# Tuning a nanobody against a Thermococcus DUF302 protein

The target is a DUF302 domain-containing protein from Thermococcus: MIEARLVFNGSFDEAEAKVKEALPQAGFAVVWEQDFTAVVKNKLGIDMPKYKTLGLCNAKIFYELWKRNEEIGMVAPCHLLLYEDRGKVHAKMAVPDEFWDEEVLAEPFNRVVELLKQIGFN

The starting binder is a 113-residue nanobody: EVQLVESGGGVVQPGGSLRLSCVASRIAVSELVMAWYRQTPGNQRDWLATIFNNGRTKYADSVKGRFTVSRDNAKNTVYLQMNSLRPEDTALYYCRDYQYAYWGQGTLVTVSS

Backbone model:
């Protein structure tokens, strides 16, 4: 598992806004998102800490990966997890080993990590 | 900050062997997916080998069977064992992690007769 784990010392709303503003600079669109905090509240009436997943996509990168492995849609779009724990905001991304492509994914994956660092994640 | 430091480069004759080391600081290599790359002047860095945090390894076709990547968690070090070296293996060799985008400074390997 290739996992990036970074922490932001600010509010969830600030972290999310910075992330969404920065991702296009890394060449990624947020093509979907899921607000699990809202889903759990609406469906179960339970309050949970802020927890949201963003789907990240770049069409050129997807196409290059698909040519190498037609099953890439099992892990694409890549998930960026944002969640609040103990007053900090965590950003996490992961790619299973069997889908890791050193020639296509390594640079874009690291570009997202570098952008997260630039906006205040550590 | 994570810091990666390569060593073990040098001059070797064709057919010879070298072992490169990559020592990490401030993070355990057992938690990282690490890789070796090389670069010749005027070219991009070429991927050679990956070691995953579960110990699985993967190699570029150009080095498969000649190079072996390994890890020593106690020394917090990743190795590249290079055997049957050829003049075209002459390059600056780098280690990197995939999760946090850290690179070492590089260690020079020269294969010449």

The site combines a strand near the target's N-terminus (Ile2 to Arg5), a patch containing Asp97, Trp100 and Glu102, and a helix face running from Ala106 to Lys117. The nanobody's CDR2 meets the middle patch, while CDR3 reaches both strand and helix. Numbering is sequential along each chain and follows no antibody scheme.

Every structure and every shift in binding described here is a computational prediction, untested by experiment. Each candidate carries one mutation and is compared with its parent, the best design so far.

## 1. Tyr100Trp

Tyr100Trp, in CDR3, is favored by the calculation. The tyrosine lies against target Ala4 and Arg5 and hydrogen-bonds to the Arg5 backbone. Tryptophan rests on target Leu6 and Asn122 instead, keeping the main-chain bond to Lys117.

Nearby, binder Gln99 gains a hydrogen bond to the target's Glu3 backbone, and binder Ala101 now meets target Val113. The larger ring may help seat the whole loop. This candidate becomes the parent.

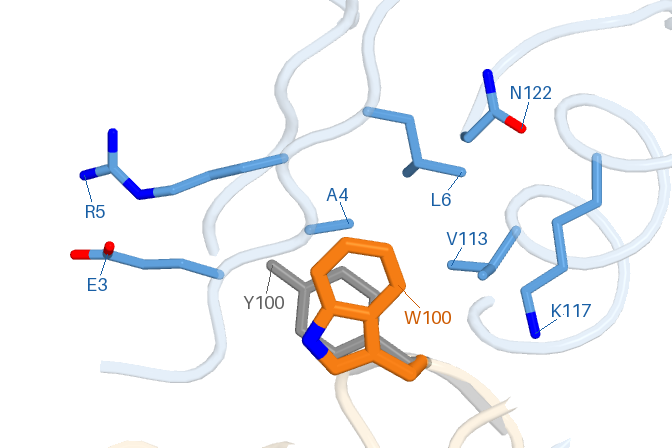
Tyr100Trp, with the old side chain in gray, the new one in orange and target residues, including Arg5, Leu6, Lys117 and Asn122, in blue. In every panel, a dashed line is a polar contact in that particular model; the text counts only contacts that most of the models share.

## 2. Tyr98Phe

The calculation strongly disfavors Tyr98Phe. This CDR3 tyrosine nestles against target Trp100, Glu102 and Ala106, and its backbone hydrogen-bonds to Asn110. Phenylalanine lacks only the hydroxyl, yet the complex can no longer be modelled reliably. The hydroxyl may suit the polar surroundings of Glu102, though no specific bond explains the loss.

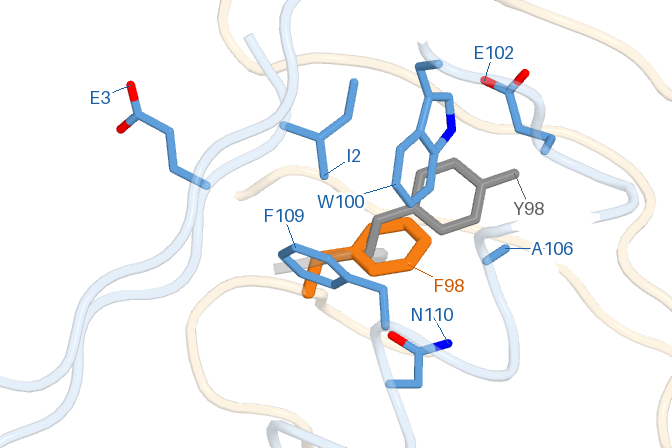
Tyr98Phe among target Trp100, Glu102, Ala106 and Asn110.

## 3. Lys58Ser

Lys58Ser, in CDR2, is expected to hurt badly. The lysine forms a salt bridge with target Glu102 and a hydrogen bond to the backbone of target Trp100. Serine is uncharged and probably too short to reach either, and no dependable binding mode emerges.

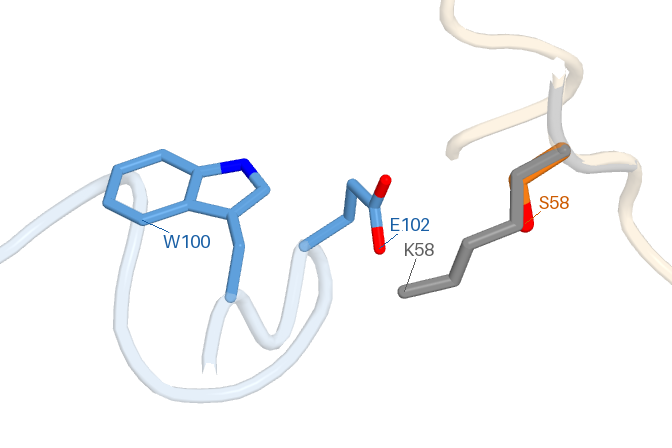
Lys58Ser laid onto the parent's pose, beside target Trp100 and Glu102.

## 4. Gln99Pro

Gln99Pro is heavily disfavored. In the parent, this CDR3 glutamine lies along target Glu3 and hydrogen-bonds to its backbone. With proline, the nanobody's placement becomes uncertain. Proline cannot donate a hydrogen bond and restricts the main chain, either of which could spoil the fit against the strand.

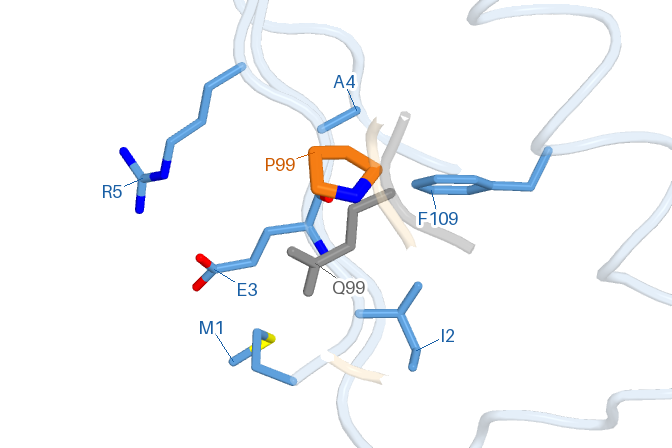
Gln99Pro with target Met1 through Arg5 and Phe109.

## 5. Ala101Arg

Ala101Arg is expected to hurt a great deal. This CDR3 alanine tucks against Asn110, Val113 and Glu114 on the target helix. Arginine could in principle pair with the glutamate, but it yields no convincing complex, suggesting there is too little room.

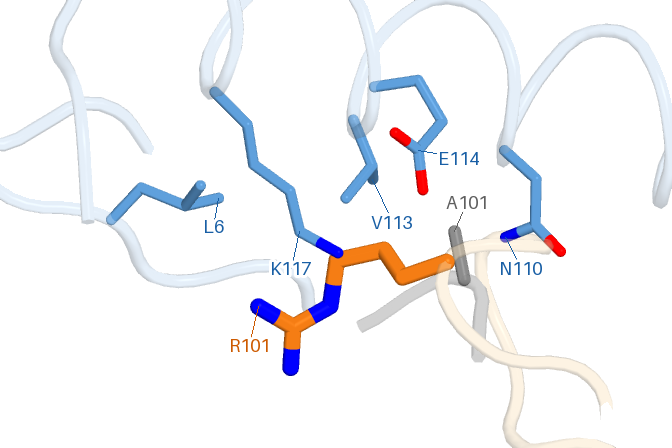
Ala101Arg laid onto the parent's pose, near target Asn110, Val113, Glu114 and Lys117.

## 6. Gln99Thr

The calculation sharply disfavors Gln99Thr. Threonine is polar and spares the backbone proline's constraints, yet the docking is again unresolved. Both replacements are shorter than glutamine, so its reach along target Glu3 may be what matters.

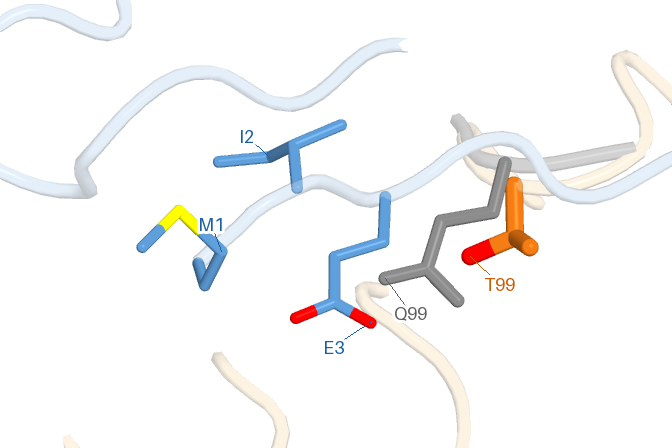
Gln99Thr laid onto the parent's pose, next to target Met1, Ile2 and Glu3.

## 7. Tyr98Arg

Tyr98Arg is strongly disfavored. A positive charge might seem a match for target Glu102, but the model finds no trustworthy arrangement. A flexible, charged chain is probably a poor substitute for the ring that covers target Trp100 and Ala106.

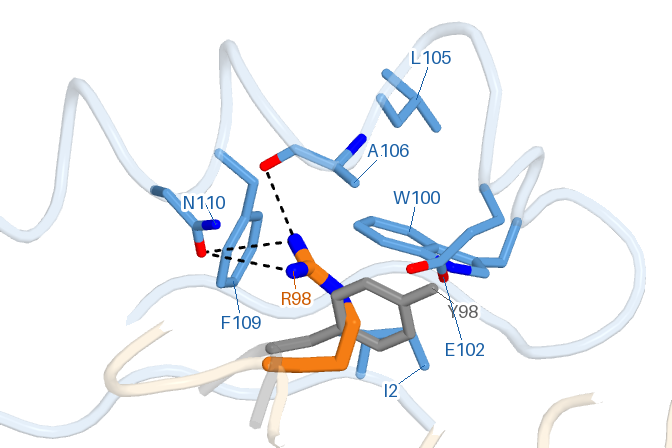
Tyr98Arg surrounded by target Trp100, Glu102, Leu105, Ala106 and Phe109.

## 8. Tyr98Gln

Tyr98Gln is expected to hurt severely. Glutamine offers a polar tip without tyrosine's broad face against target Trp100 and Ala106, and its own contacts cannot be assigned with confidence. Polarity alone appears insufficient here.

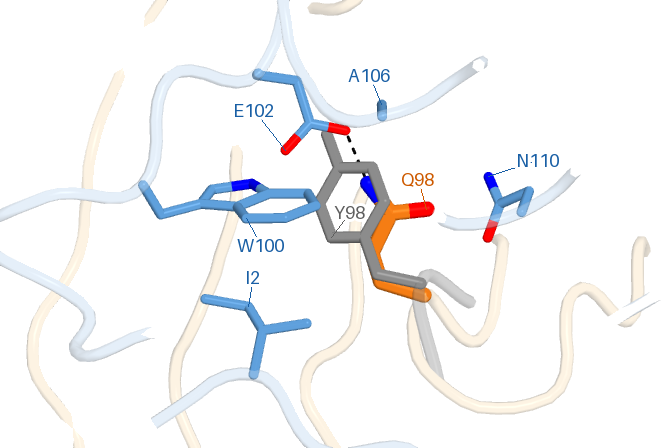
Tyr98Gln with target Ile2, Trp100, Glu102, Ala106 and Asn110.

## 9. Asp97Leu

Asp97Leu, in the binder's CDR3, is disfavored by a wide margin. The aspartate only grazes target Asn110, so direct contacts do not explain why leucine leaves the complex poorly defined. One possibility is that the aspartate helps hold its own loop in shape.

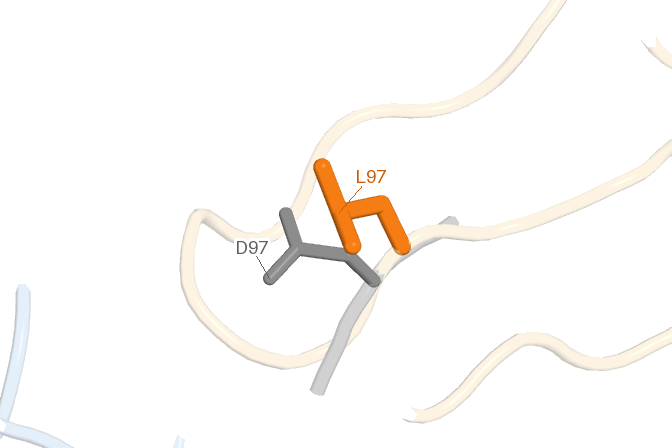
Binder Asp97Leu, with no target residue close enough to be drawn.

## 10. Asp97Ala

The calculation also strongly disfavors Asp97Ala, which gives no reliable bound structure. Since a small side chain fails as well, leucine's bulk is unlikely to be the whole problem. Both mutations remove the carboxylate, consistent with a structural role inside the nanobody.

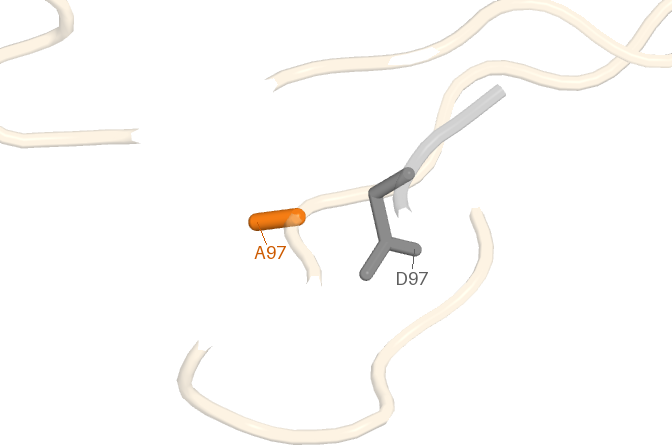
Binder Asp97Ala, with no target residue near enough to appear.

## 11. Arg96Gln

Arg96Gln is expected to hurt considerably. At the base of CDR3, the arginine hydrogen-bonds to target Asn110. Glutamine can form such bonds too, but the prediction settles on no clear complex. Arginine's length or charge may be needed.

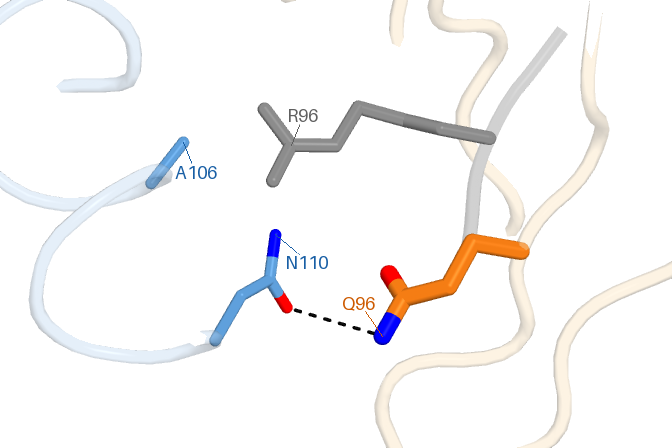
Arg96Gln near target Ala106 and Asn110.

## 12. Tyr98Met

Tyr98Met is heavily disfavored by the calculation. Methionine could offer hydrophobic surface to target Trp100 and Ala106, but no credible fit results. Taken with phenylalanine, arginine and glutamine, this suggests that the position needs ring and hydroxyl together.

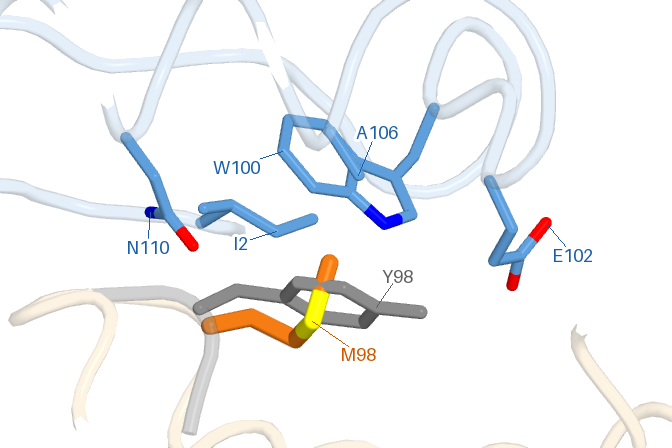
Tyr98Met laid onto the parent's pose, among target Trp100, Glu102, Ala106 and Asn110.

## 13. Arg56Ser

In CDR2, Arg56Ser is expected to hurt greatly. The parent's arginine makes a salt bridge with target Asp97, whereas the serine candidate cannot be placed with any assurance. As at position 58, removing a long, positive side chain from this acidic patch seems costly.

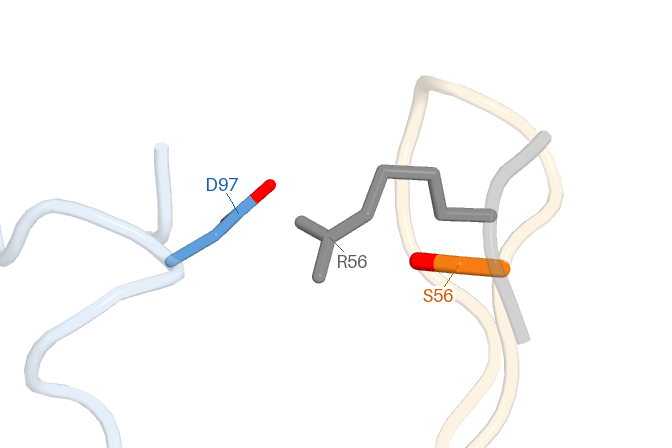
Arg56Ser beside target Asp97.

## 14. Asn54Trp

The calculation strongly disfavors Asn54Trp. This CDR2 asparagine only brushes target Asp97 in the parent, so there is little direct contact to lose. The uncertain docking with tryptophan may instead reflect crowding or a distorted turn, since asparagine adopts backbone angles that bulky residues resist.

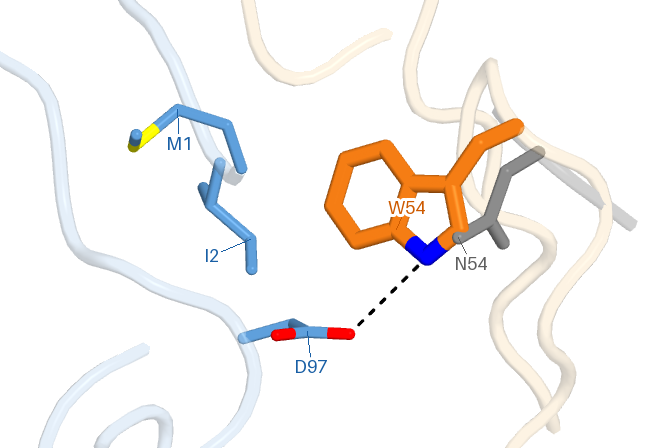
Asn54Trp with target Met1, Ile2 and Asp97.

## 15. Lys58Arg

Lys58Arg is expected to help. Arginine gives up lysine's packing against target Glu102 but keeps the salt bridge, along with the hydrogen bond to the target's Trp100 backbone. It also reaches the backbone of target Asp97. Its broad guanidinium group plausibly serves more partners at once while preserving the charge that serine removes. Arg58 joins Trp100 in the new parent.

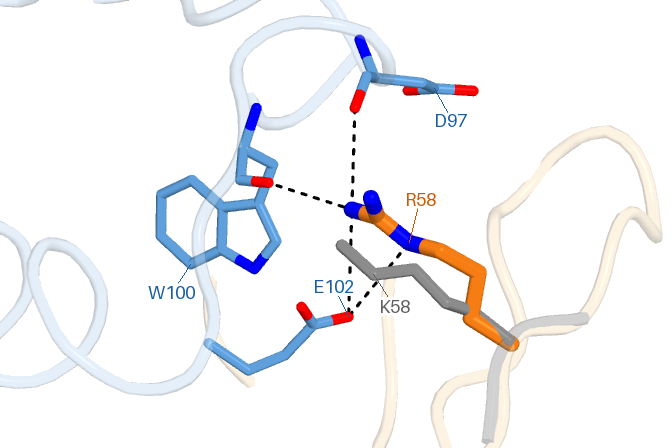
Lys58Arg with target Asp97, Trp100 and Glu102.

## 16. Ala101Asn

Ala101Asn is disfavored by the calculation. Asparagine adds hydrogen bonds to target Asn110 and Glu114 but loses alanine's close fit against Val113 and Glu114. Binder Gln99 also loses its bond to the target's Glu3 backbone. As with arginine, extra bulk may displace the loop, and new hydrogen bonds need not repay that cost.

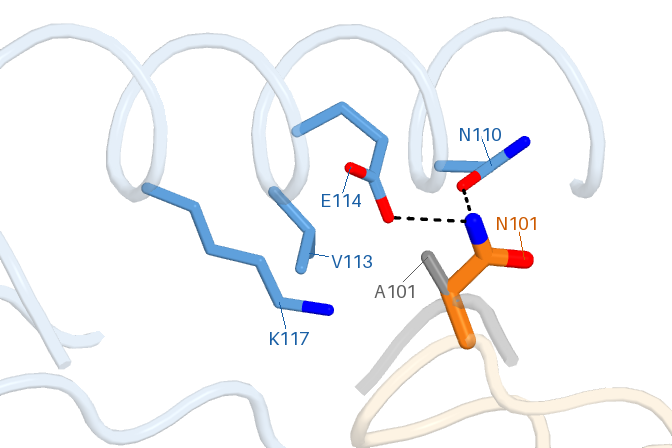
Ala101Asn against target Asn110, Val113, Glu114 and Lys117.

## 17. Trp100Glu

The binder mutation Trp100Glu is expected to hurt badly. It removes the ring that rests on target Leu6 and Asn122, and no well-defined complex remains, despite the positive charge of target Lys117 nearby. Tyrosine and tryptophan both support a modelled interface, so aromatic surface appears more useful here than negative charge.

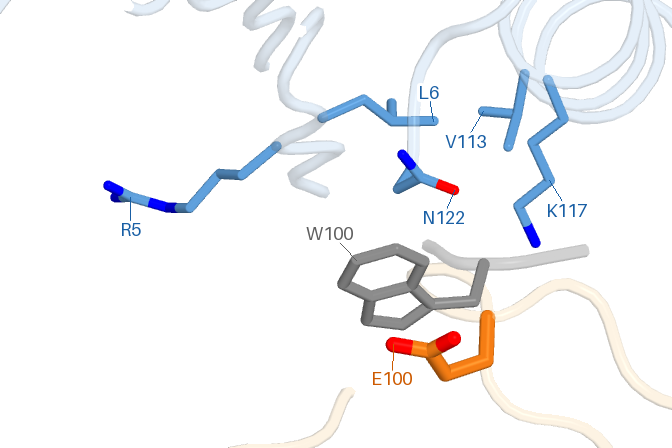
Binder Trp100Glu near target Arg5, Leu6, Lys117 and Asn122.

## 18. Tyr102Gly

The calculation sharply disfavors Tyr102Gly. This tyrosine, at the end of CDR3, makes only glancing contact with target Lys117, too little to explain why the binding mode becomes unclear. Glycine may leave the loop too flexible or unsupported.

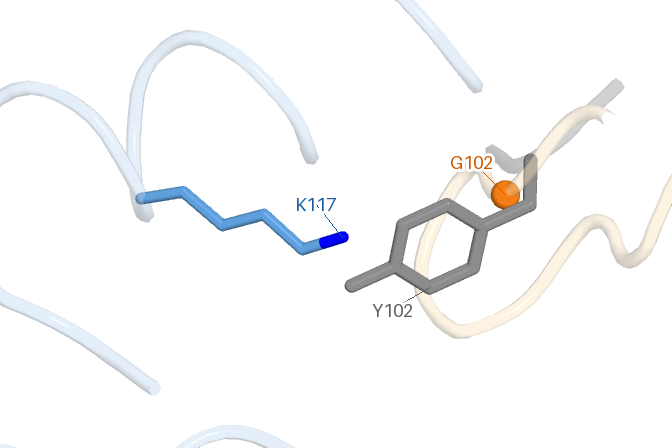
Tyr102Gly beside target Lys117.

## 19. Tyr102Leu

Tyr102Leu is favored by the calculation. Like tyrosine, leucine only skims target Lys117, so the contacts do not account for the gain. Alongside the glycine result, it suggests that the loop benefits from a substantial side chain here, which need not be aromatic. The mutation is kept.

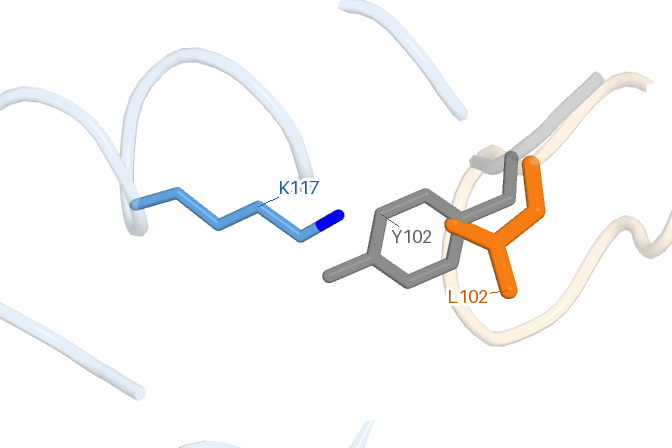
Tyr102Leu beside target Lys117.

## What this target wants

The best design combines Tyr100Trp, Lys58Arg and Tyr102Leu, and the calculation strongly favors it over the starting nanobody.

Its sequence is: EVQLVESGGGVVQPGGSLRLSCVASRIAVSELVMAWYRQTPGNQRDWLATIFNNGRTRYADSVKGRFTVSRDNAKNTVYLQMNSLRPEDTALYYCRDYQWALWGQGTLVTVSS

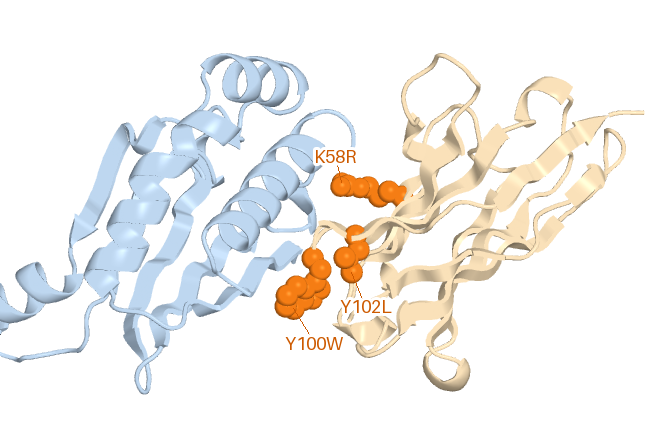
The final complex, with the target in pale blue, the binder in pale orange and the mutated side chains Arg58, Trp100 and Leu102 as orange spheres.

Opposite the target's acidic Asp97 and Glu102, the predictions favor long, positive side chains. In the confidently modelled final complex, binder Arg58 pairs with Glu102, which binder Trp47 and Thr50 also contact, although its bond to the target's Asp97 backbone is no longer seen. Binder Arg56 looks worth keeping even though it is absent from the final contacts. Nearby, binder Val33 and Phe52, neither of them varied, cover target Ile2.

In CDR3, the favored pattern is Arg96 bonding to target Asn110, Tyr98 against target Trp100, Glu102 and Ala106, Gln99 along the strand, and a small Ala101 against the helix. Tryptophan is the best residue tried at binder position 100, though only its backbone bond to target Lys117 persists in the final model. Binder Asn54, Asp97 and Leu102 appear to matter despite little direct contact, perhaps by shaping their loops.

The predictions argue against stripping positive charge from CDR2, replacing binder Arg96, Asp97, Tyr98 or Gln99, adding bulk at positions 54 or 101, or placing glutamate at 100 or glycine at 102. They favor changes that preserve a side chain's general character while adjusting its shape.